A proline, set between an arginine and a glycine in a surface loop, marks the middle of this site on a DeoR/GlpR family DNA-binding transcription regulator from Raoultella planticola. The binder is an antibody Fv. All structures and outcomes here come from computer prediction, with no binding measured.

The target: MFGGQVIKGFINESPEYKDKAQHHIAWKKEIALQAYKLLRPGEIVFMDGGTTVKQLAWLIDIPLTVITNDISTAYILNDRPNIKLLICPGELVRESRSAYCTETLRYLSEHYTDLAFIGADGFDENYGAMTTTQSKADCKWMAMSRAAKSVLLVDKSKRNVFCHYKITDLAEFSQVIVNSDSLMR

The starting design: VH: EVQLLESGGGLVQPGGSLRLSCAASGITSDDNNYTYWVRQAPGKGLEWIGSIIDLWISYTYYADSAKGRFTISRDNSKNTLYLQMNSLRAEDTAVYYCARVLRIDGKRDVLWGQGTLVTVSS VL: DIQMTQSPSSLSASVGDRVTITCQASESLDSNDVAWYQQKPGKAPKLLIYRASSLASGVPSRFSGSGSGTDFTLTISSLQPEDFATYYCQQEPDPTTGSYTFGGGTKVEIK

In silico complex, binder last:
Amino acid sequence: MFGGQVIKGFINESPEYKDKAQHHIAWKKEIALQAYKLLRPGEIVFMDGGTTVKQLAWLIDIPLTVITNDISTAYILNDRPNIKLLICPGELVRESRSAYCTETLRYLSEHYTDLAFIGADGFDENYGAMTTTQSKADCKWMAMSRAAKSVLLVDKSKRNVFCHYKITDLAEFSQVIVNSDSLMR
Amino acid sequence: EVQLLESGGGLVQPGGSLRLSCAASGITSDDNNYTYWVRQAPGKGLEWIGSIIDLWISYTYYADSAKGRFTISRDNSKNTLYLQMNSLRAEDTAVYYCARVLRIDGKRDVLWGQGTLVTVSS
Amino acid sequence: DIQMTQSPSSLSASVGDRVTITCQASESLDSNDVAWYQQKPGKAPKLLIYRASSLASGVPSRFSGSGSGTDFTLTISSLQPEDFATYYCQQEPDPTTGSYTFGGGTKVEIK
Repeated sequence: MFGGQVIKGFINESPEYKDKAQHHIAWKKEIALQAYKLLRPGEIVFMDGGTTVKQLAWLIDIPLTVITNDISTAYILNDRPNIKLLICPGELVRESRSAYCTETLRYLSEHYTDLAFIGADGFDENYGAMTTTQSKADCKWMAMSRAAKSVLLVDKSKRNVFCHYKITDLAEFSQVIVNSDSLMR
Repeated sequence: EVQLLESGGGLVQPGGSLRLSCAASGITSDDNNYTYWVRQAPGKGLEWIGSIIDLWISYTYYADSAKGRFTISRDNSKNTLYLQMNSLRAEDTAVYYCARVLRIDGKRDVLWGQGTLVTVSS
Repeated sequence: DIQMTQSPSSLSASVGDRVTITCQASESLDSNDVAWYQQKPGKAPKLLIYRASSLASGVPSRFSGSGSGTDFTLTISSLQPEDFATYYCQQEPDPTTGSYTFGGGTKVEIK
């Protein structure tokens, strides 16, 4: 929990900075709304780390079992009566607040889901979905391989951003959701 | 081994009421305890009636044909579901099944009861 | 509620034939997923396919499902004598209403 108060009206932000934050939020909300329509009451869903998948967590208002490796998603869902929450074990990656270690991979390999929402650090039609470490790539691949349907959630800022580790080809996902309308270039 | 047993069917006059039970026995999955009712009129197809999903609290859903007339409930033991049917009509005549979603070896399965016949006639 | 339209309503085929059954949802908004059920006379239904293409537990690999949007297909790659049955598609539960609508059924008869 971030200790402190949001002091509105005292934050002097540049217009460019405020516009950028709005466009990123709008893109993620658009993607999350599309992902929400794929949810079915009573199903088991994996939720990967990342800010786009986190926006989906705020929207969930139907009964689900959710498996997540992301502390932020778990925090959003932890006391909701409509959610049975399962948290993946392992050491958190500092940058993402998500677990992607060997214990996490083993846990994912032993748990089947109806639906998996996967984030990426970059994607390209030819190079596939990509991320920044091998351990992230392995966990993301395992989660999608244990799901009946796998969905890549990426905003357009990730298009043609190349990372060192491939998760898999885009065609291997059941669906790829990218924001369709840009509010910002 | 998990089994479902429906009971409570029978003959009832139009406008009457009837309560069906679906008792589960054996060790069941904890996966949201997702159960639903399906009916099948003689010679006709399957019709979903309603569902119940138990988590911290119960969530129920109803088909349009059932809203306002039928109520799904569970007793405190969570081993028996009920379908309370009020204001029954001739078109409610059907075999009523309860069905429970399970997972076997990581894959979905659905366990069905044997069905119970409800006949609504004068 | 969404309406699920199956076709054909019945068909006849020989053992070994490839059989295709289609199901169309009345709304073309989002990716609708379907489940497929088999029902033999006097028996409760049996789940074959869920979320359009995932095989249920214990279902033979000759069964497959495909489709997206509003158009979905169940395929039996090589019809066996035990596949004589009526097949139903069903909308996977709507996230808002929980709606779980069945199609009208397709009766498969073996020549």

Numbering runs sequentially along each chain. Binder residues are marked VH or VL, and unmarked residues belong to the target. At the start, CDR-H2 covers that proline, Pro41, along with Pro63 and Pro81. CDR-H3 reaches acidic Glu43 and Asp114, while VL lies along Lys37 to Pro41.

The first round swaps VH Ile53 to Arg and VH Leu55 to Ile, and predicted binding deteriorates sharply. In CDR-H2, VH Ile53 had rested against Pro41, Gly42 and Pro63, and VH Leu55 against Pro63 and Asn82. The variant has no reliable placement on the target. A charge may suit this largely nonpolar patch poorly, but the swaps cannot be separated. The starting design remains the running best.

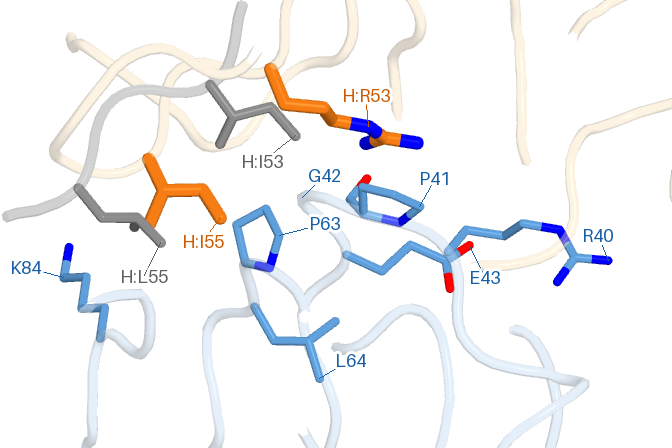
VH Ile53 to Arg and VH Leu55 to Ile near Pro41, Gly42 and Pro63, with old side chains gray, new ones orange and target residues blue. Only one of the repeated predictions is pictured each time, with dashes for its possible hydrogen bonds; a bond that most other predictions lack is treated as absent in the text.

The VH Asp105 to Arg variant is predicted to bind about as strongly as the running best. The aspartate in CDR-H3 had no stable partner, and the arginine only grazes Tyr112, suggesting a peripheral position. VH Arg103 gains a hydrogen bond to the Gly42 backbone, but the swap is not kept.

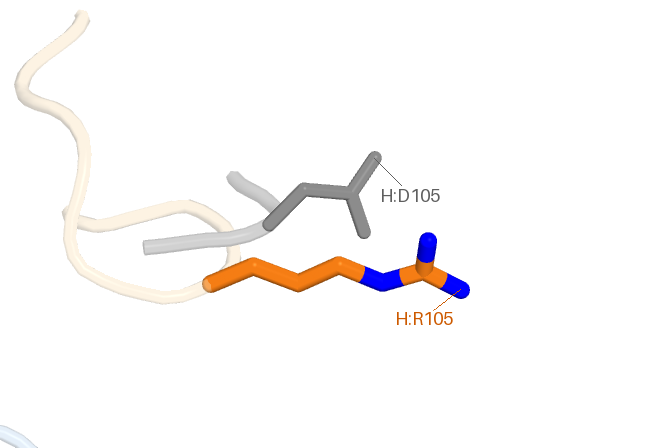
VH Asp105 to Arg, with the old binder laid onto the new pose and no target residue close enough to draw.

The next round swaps VH Leu55 to Thr, and computed affinity rises. Threonine keeps leucine's contacts with Pro63 and Asn82 and adds a hydrogen bond to the Pro81 backbone. VH Trp56 also gains a backbone bond to Pro81, and VH Asp31 one to Lys84. A small polar side chain may let the loop settle closer. This becomes the running best.

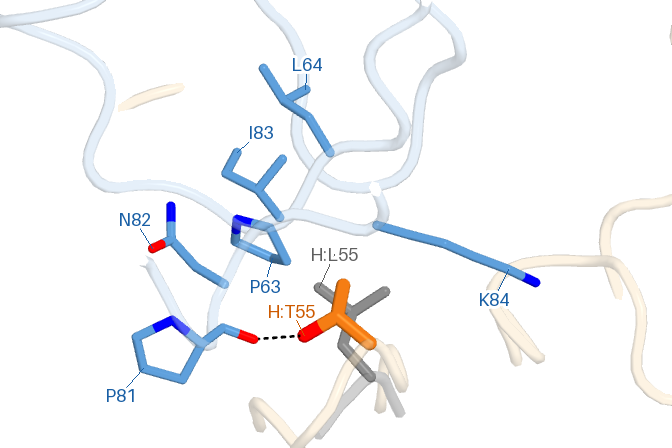
VH Leu55 to Thr beside Pro63, Pro81 and Asn82.

With VH Tyr59 to His and VL Ser31 to Ile, predicted binding persists essentially unchanged. Histidine still touches Pro63 and Asn82 but lacks tyrosine's hydrogen bond to the Asn82 backbone. In CDR-L1, isoleucine meets Leu38 as serine did. Either both swaps matter little or they cancel, and neither is kept.

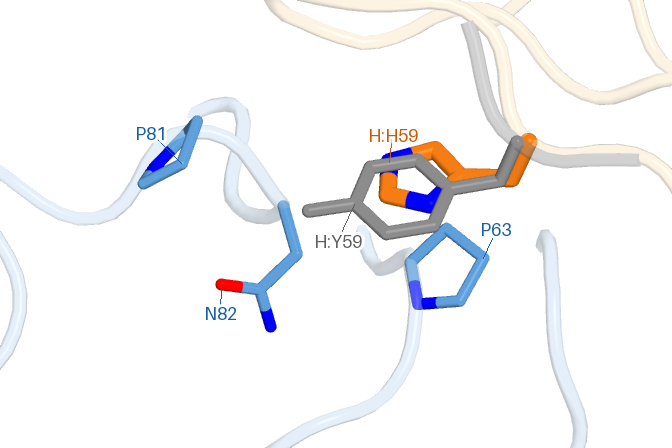
VH Tyr59 to His with Pro63, Pro81 and Asn82.

The VH Asp31 to Glu variant is expected to bind about as well as the running best. This CDR-H1 residue keeps its backbone hydrogen bond to Lys84, and the longer side chain now reaches Ile44. That contact apparently adds little, so aspartate stays.

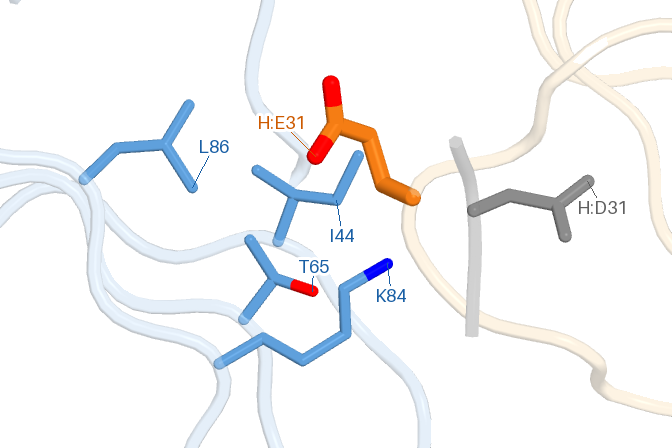
VH Asp31 to Glu near Ile44 and Lys84.

When VL Gly98 is swapped to His, modelled affinity holds steady. Glycine made no lasting contact from CDR-L3, and histidine merely brushes Pro41 and Ile62. Other contacts shift, with VL Pro95 gaining Tyr36 and VH Tyr61 losing Pro41. The running best stands.

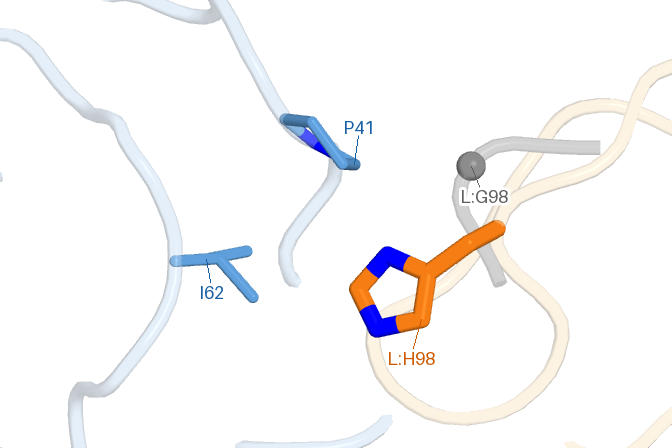
VL Gly98 to His beside Pro41 and Ile62.

For the VH Ile53 to Lys variant, predicted binding deteriorates severely. Isoleucine's fit against Pro41, Gly42 and Pro63 gives way to an uncertain complex. Both long, positive residues tried here accompany a steep drop, suggesting that this patch favors compact hydrocarbon and cannot compensate a buried charge. Isoleucine stays.

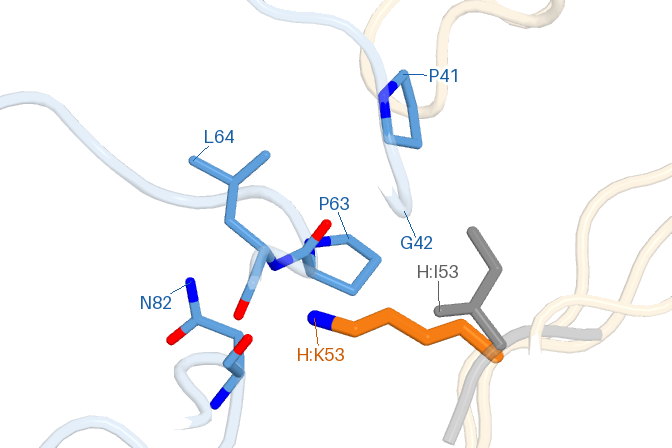
VH Ile53 to Lys near Pro41, Gly42 and Pro63, with the variant laid onto the earlier design's pose.

The VL Pro95 to Arg variant is predicted to bind much more strongly. Proline in CDR-L3 touched only Lys37. Arginine lies against Tyr36, Lys37, Leu39 and Ile62 and hydrogen-bonds to the Lys37 backbone. Its long stem and polar tip seem to outweigh the like charge of nearby Arg40 and some losses elsewhere, including the backbone bond from VL Pro93 to Arg40. This is the new running best.

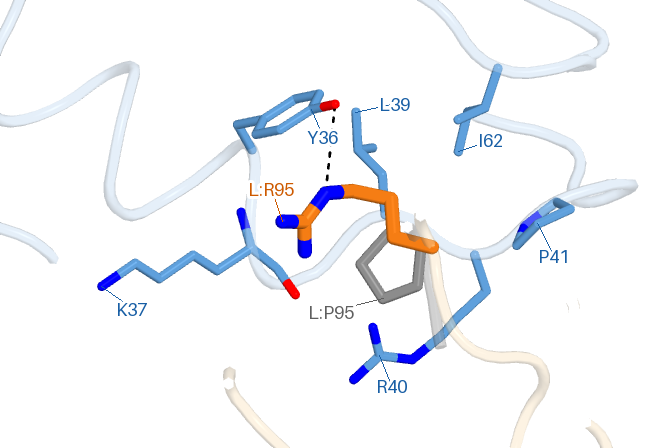
VL Pro95 to Arg among Tyr36, Lys37, Leu39 and Ile62.

The next round swaps VH Trp56 to Gly and VH Arg108 to Ile, and computed affinity rises. Tryptophan's packing and backbone bond with Pro81 shrink to light contact with Pro81 and Lys84. Arginine's salt bridge to Glu43 goes, and isoleucine just skims Asp114. Meanwhile VH Thr55 trades its Pro81 bond for bonds to the Asn82 and Ile83 backbone and meets Leu64, while VH Tyr59 loses its Asn82 bond. Glycine may free the loop to align with the target's strand, though neither swap is tested alone. Both enter the running best.

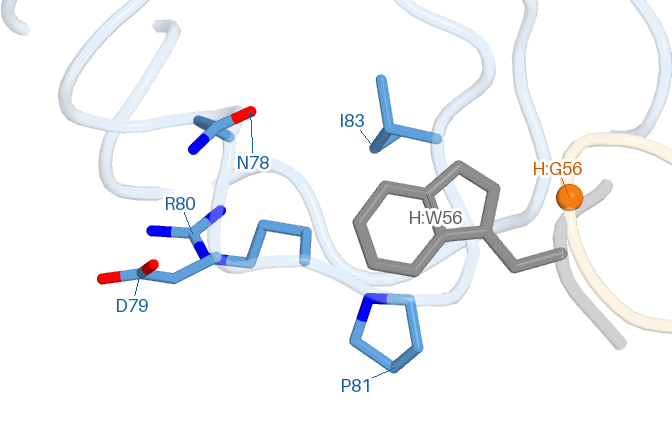
VH Trp56 to Gly near Pro81 and Ile83.

With VH Thr55 to Arg, predicted binding deteriorates drastically. Threonine had nestled against Pro63 and Leu64, with hydrogen bonds to the backbone from Asn82 to Lys84. The arginine variant cannot be placed with confidence, plausibly because this close pairing leaves no room for a long, charged side chain. Threonine stays.

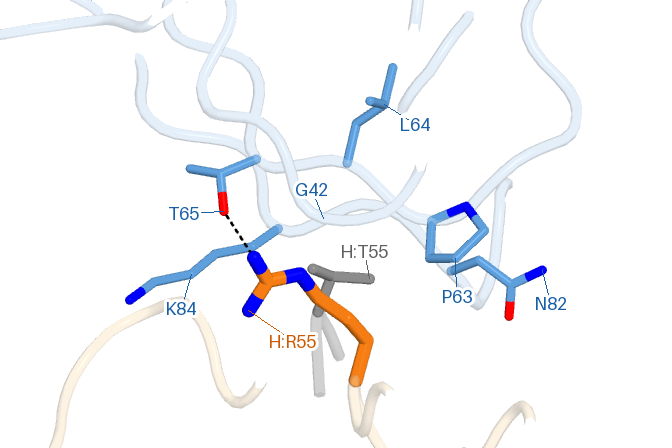
VH Thr55 to Arg among Pro63, Leu64, Asn82 and Lys84.

The VH Arg103 to Lys variant is expected to bind far less strongly. Arginine lay against Ile44 and formed a salt bridge with Asp114, whereas lysine yields no dependable complex. The charge is the same, so arginine's reach and flat, hydrogen-bonding tip probably matter. The swap is dropped.

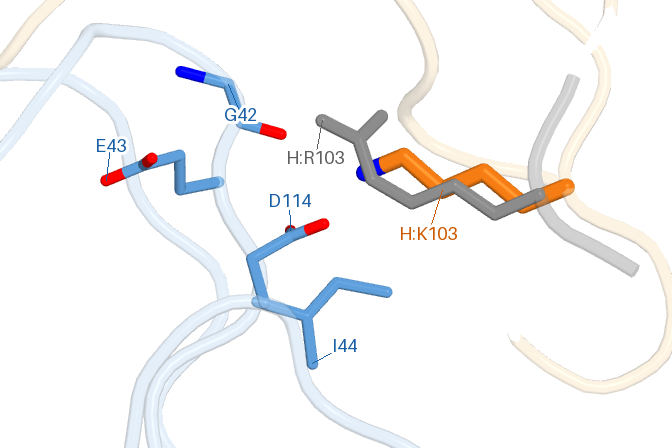
VH Arg103 to Lys near Ile44 and Asp114, with the variant laid onto the earlier design's pose.

When VL Arg95 is swapped to Ile, modelled affinity falls steeply. Isoleucine still meets Tyr36, Leu39 and Ile62, but loses both the packing and the hydrogen bond with Lys37. VH Thr55 also loses its Ile83 bond, and gains elsewhere do not compensate. Hydrophobic contact alone seems insufficient here, and arginine stays.

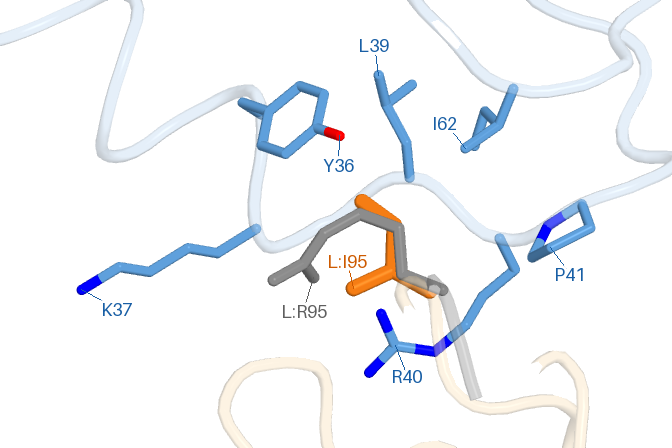
VL Arg95 to Ile with Tyr36, Lys37, Leu39 and Ile62.

For the VH Asp105 to Gly variant, predicted binding remains much the same. Both residues only graze Tyr112, though VH Thr55 gains a bond to the Leu64 backbone. With acidic, basic and absent side chains faring alike, this position appears tolerant. The running best is unchanged.

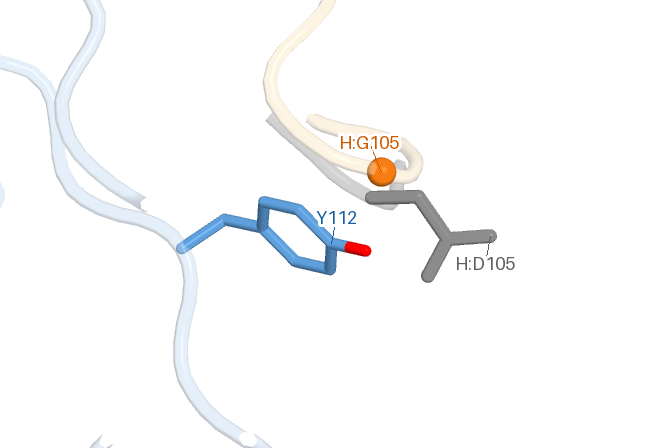
VH Asp105 to Gly beside Tyr112.

The variant with VL Asp30 to Tyr and VL Arg95 to Leu is predicted to bind less strongly. Tyrosine keeps aspartate's Lys37 contact and adds Leu38, but gives up a salt bridge with Arg40. Leucine, like isoleucine, retains Tyr36, Leu39 and Ile62 while losing Lys37, and the VH Thr55 bond to Ile83 again disappears. Either swap could contribute, and neither is kept.

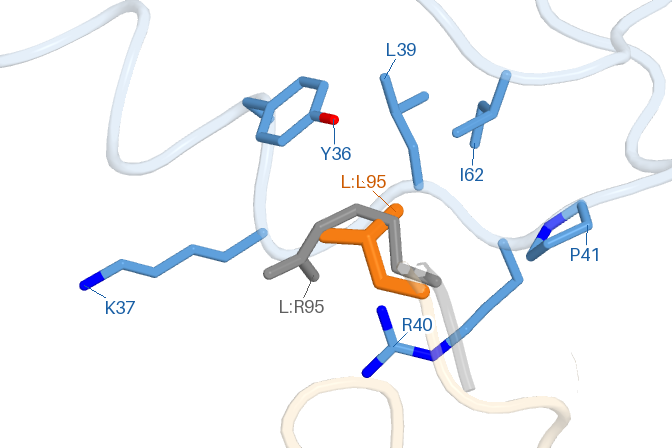
VL Arg95 to Leu with Tyr36, Lys37, Leu39 and Ile62.

The overall best carries VH Leu55 to Thr, VH Trp56 to Gly, VH Arg108 to Ile and VL Pro95 to Arg. Its interface is modelled with confidence, and it is predicted to bind far better than the starting design.

The final design: VH: EVQLLESGGGLVQPGGSLRLSCAASGITSDDNNYTYWVRQAPGKGLEWIGSIIDTGISYTYYADSAKGRFTISRDNSKNTLYLQMNSLRAEDTAVYYCARVLRIDGKIDVLWGQGTLVTVSS VL: DIQMTQSPSSLSASVGDRVTITCQASESLDSNDVAWYQQKPGKAPKLLIYRASSLASGVPSRFSGSGSGTDFTLTISSLQPEDFATYYCQQEPDRTTGSYTFGGGTKVEIK

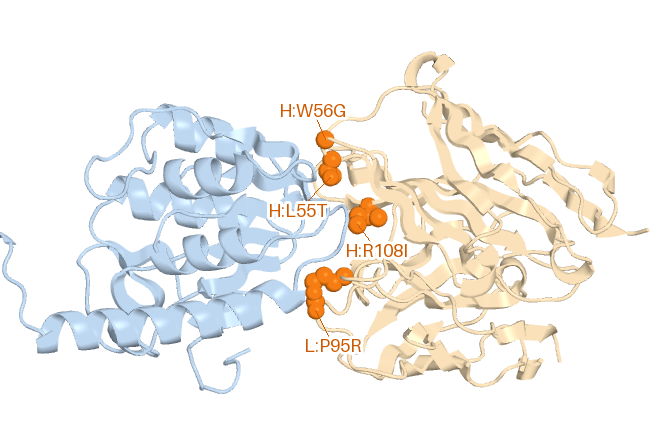
The whole final complex, with the target pale blue, the binder pale orange and side chains that differ from the start as orange spheres.

Against this target, the predictions favor a compact hydrophobe at VH position 53, over Pro41, Gly42 and Pro63, and a small polar threonine at VH 55, along the backbone from Asn82 to Lys84. They favor arginine at VH 103, facing Ile44 and Asp114, and at VL 95, where it covers Tyr36, Leu39 and Ile62 while bonding to the Lys37 backbone. Glycine at VH 56 and isoleucine at VH 108 are supported only as a pair, and VH 31, VH 105 and VL 98 tolerate the swaps tried. The predictions argue against long, positive side chains at VH 53 or 55, lysine at VH 103, and a purely hydrophobic residue at VL 95.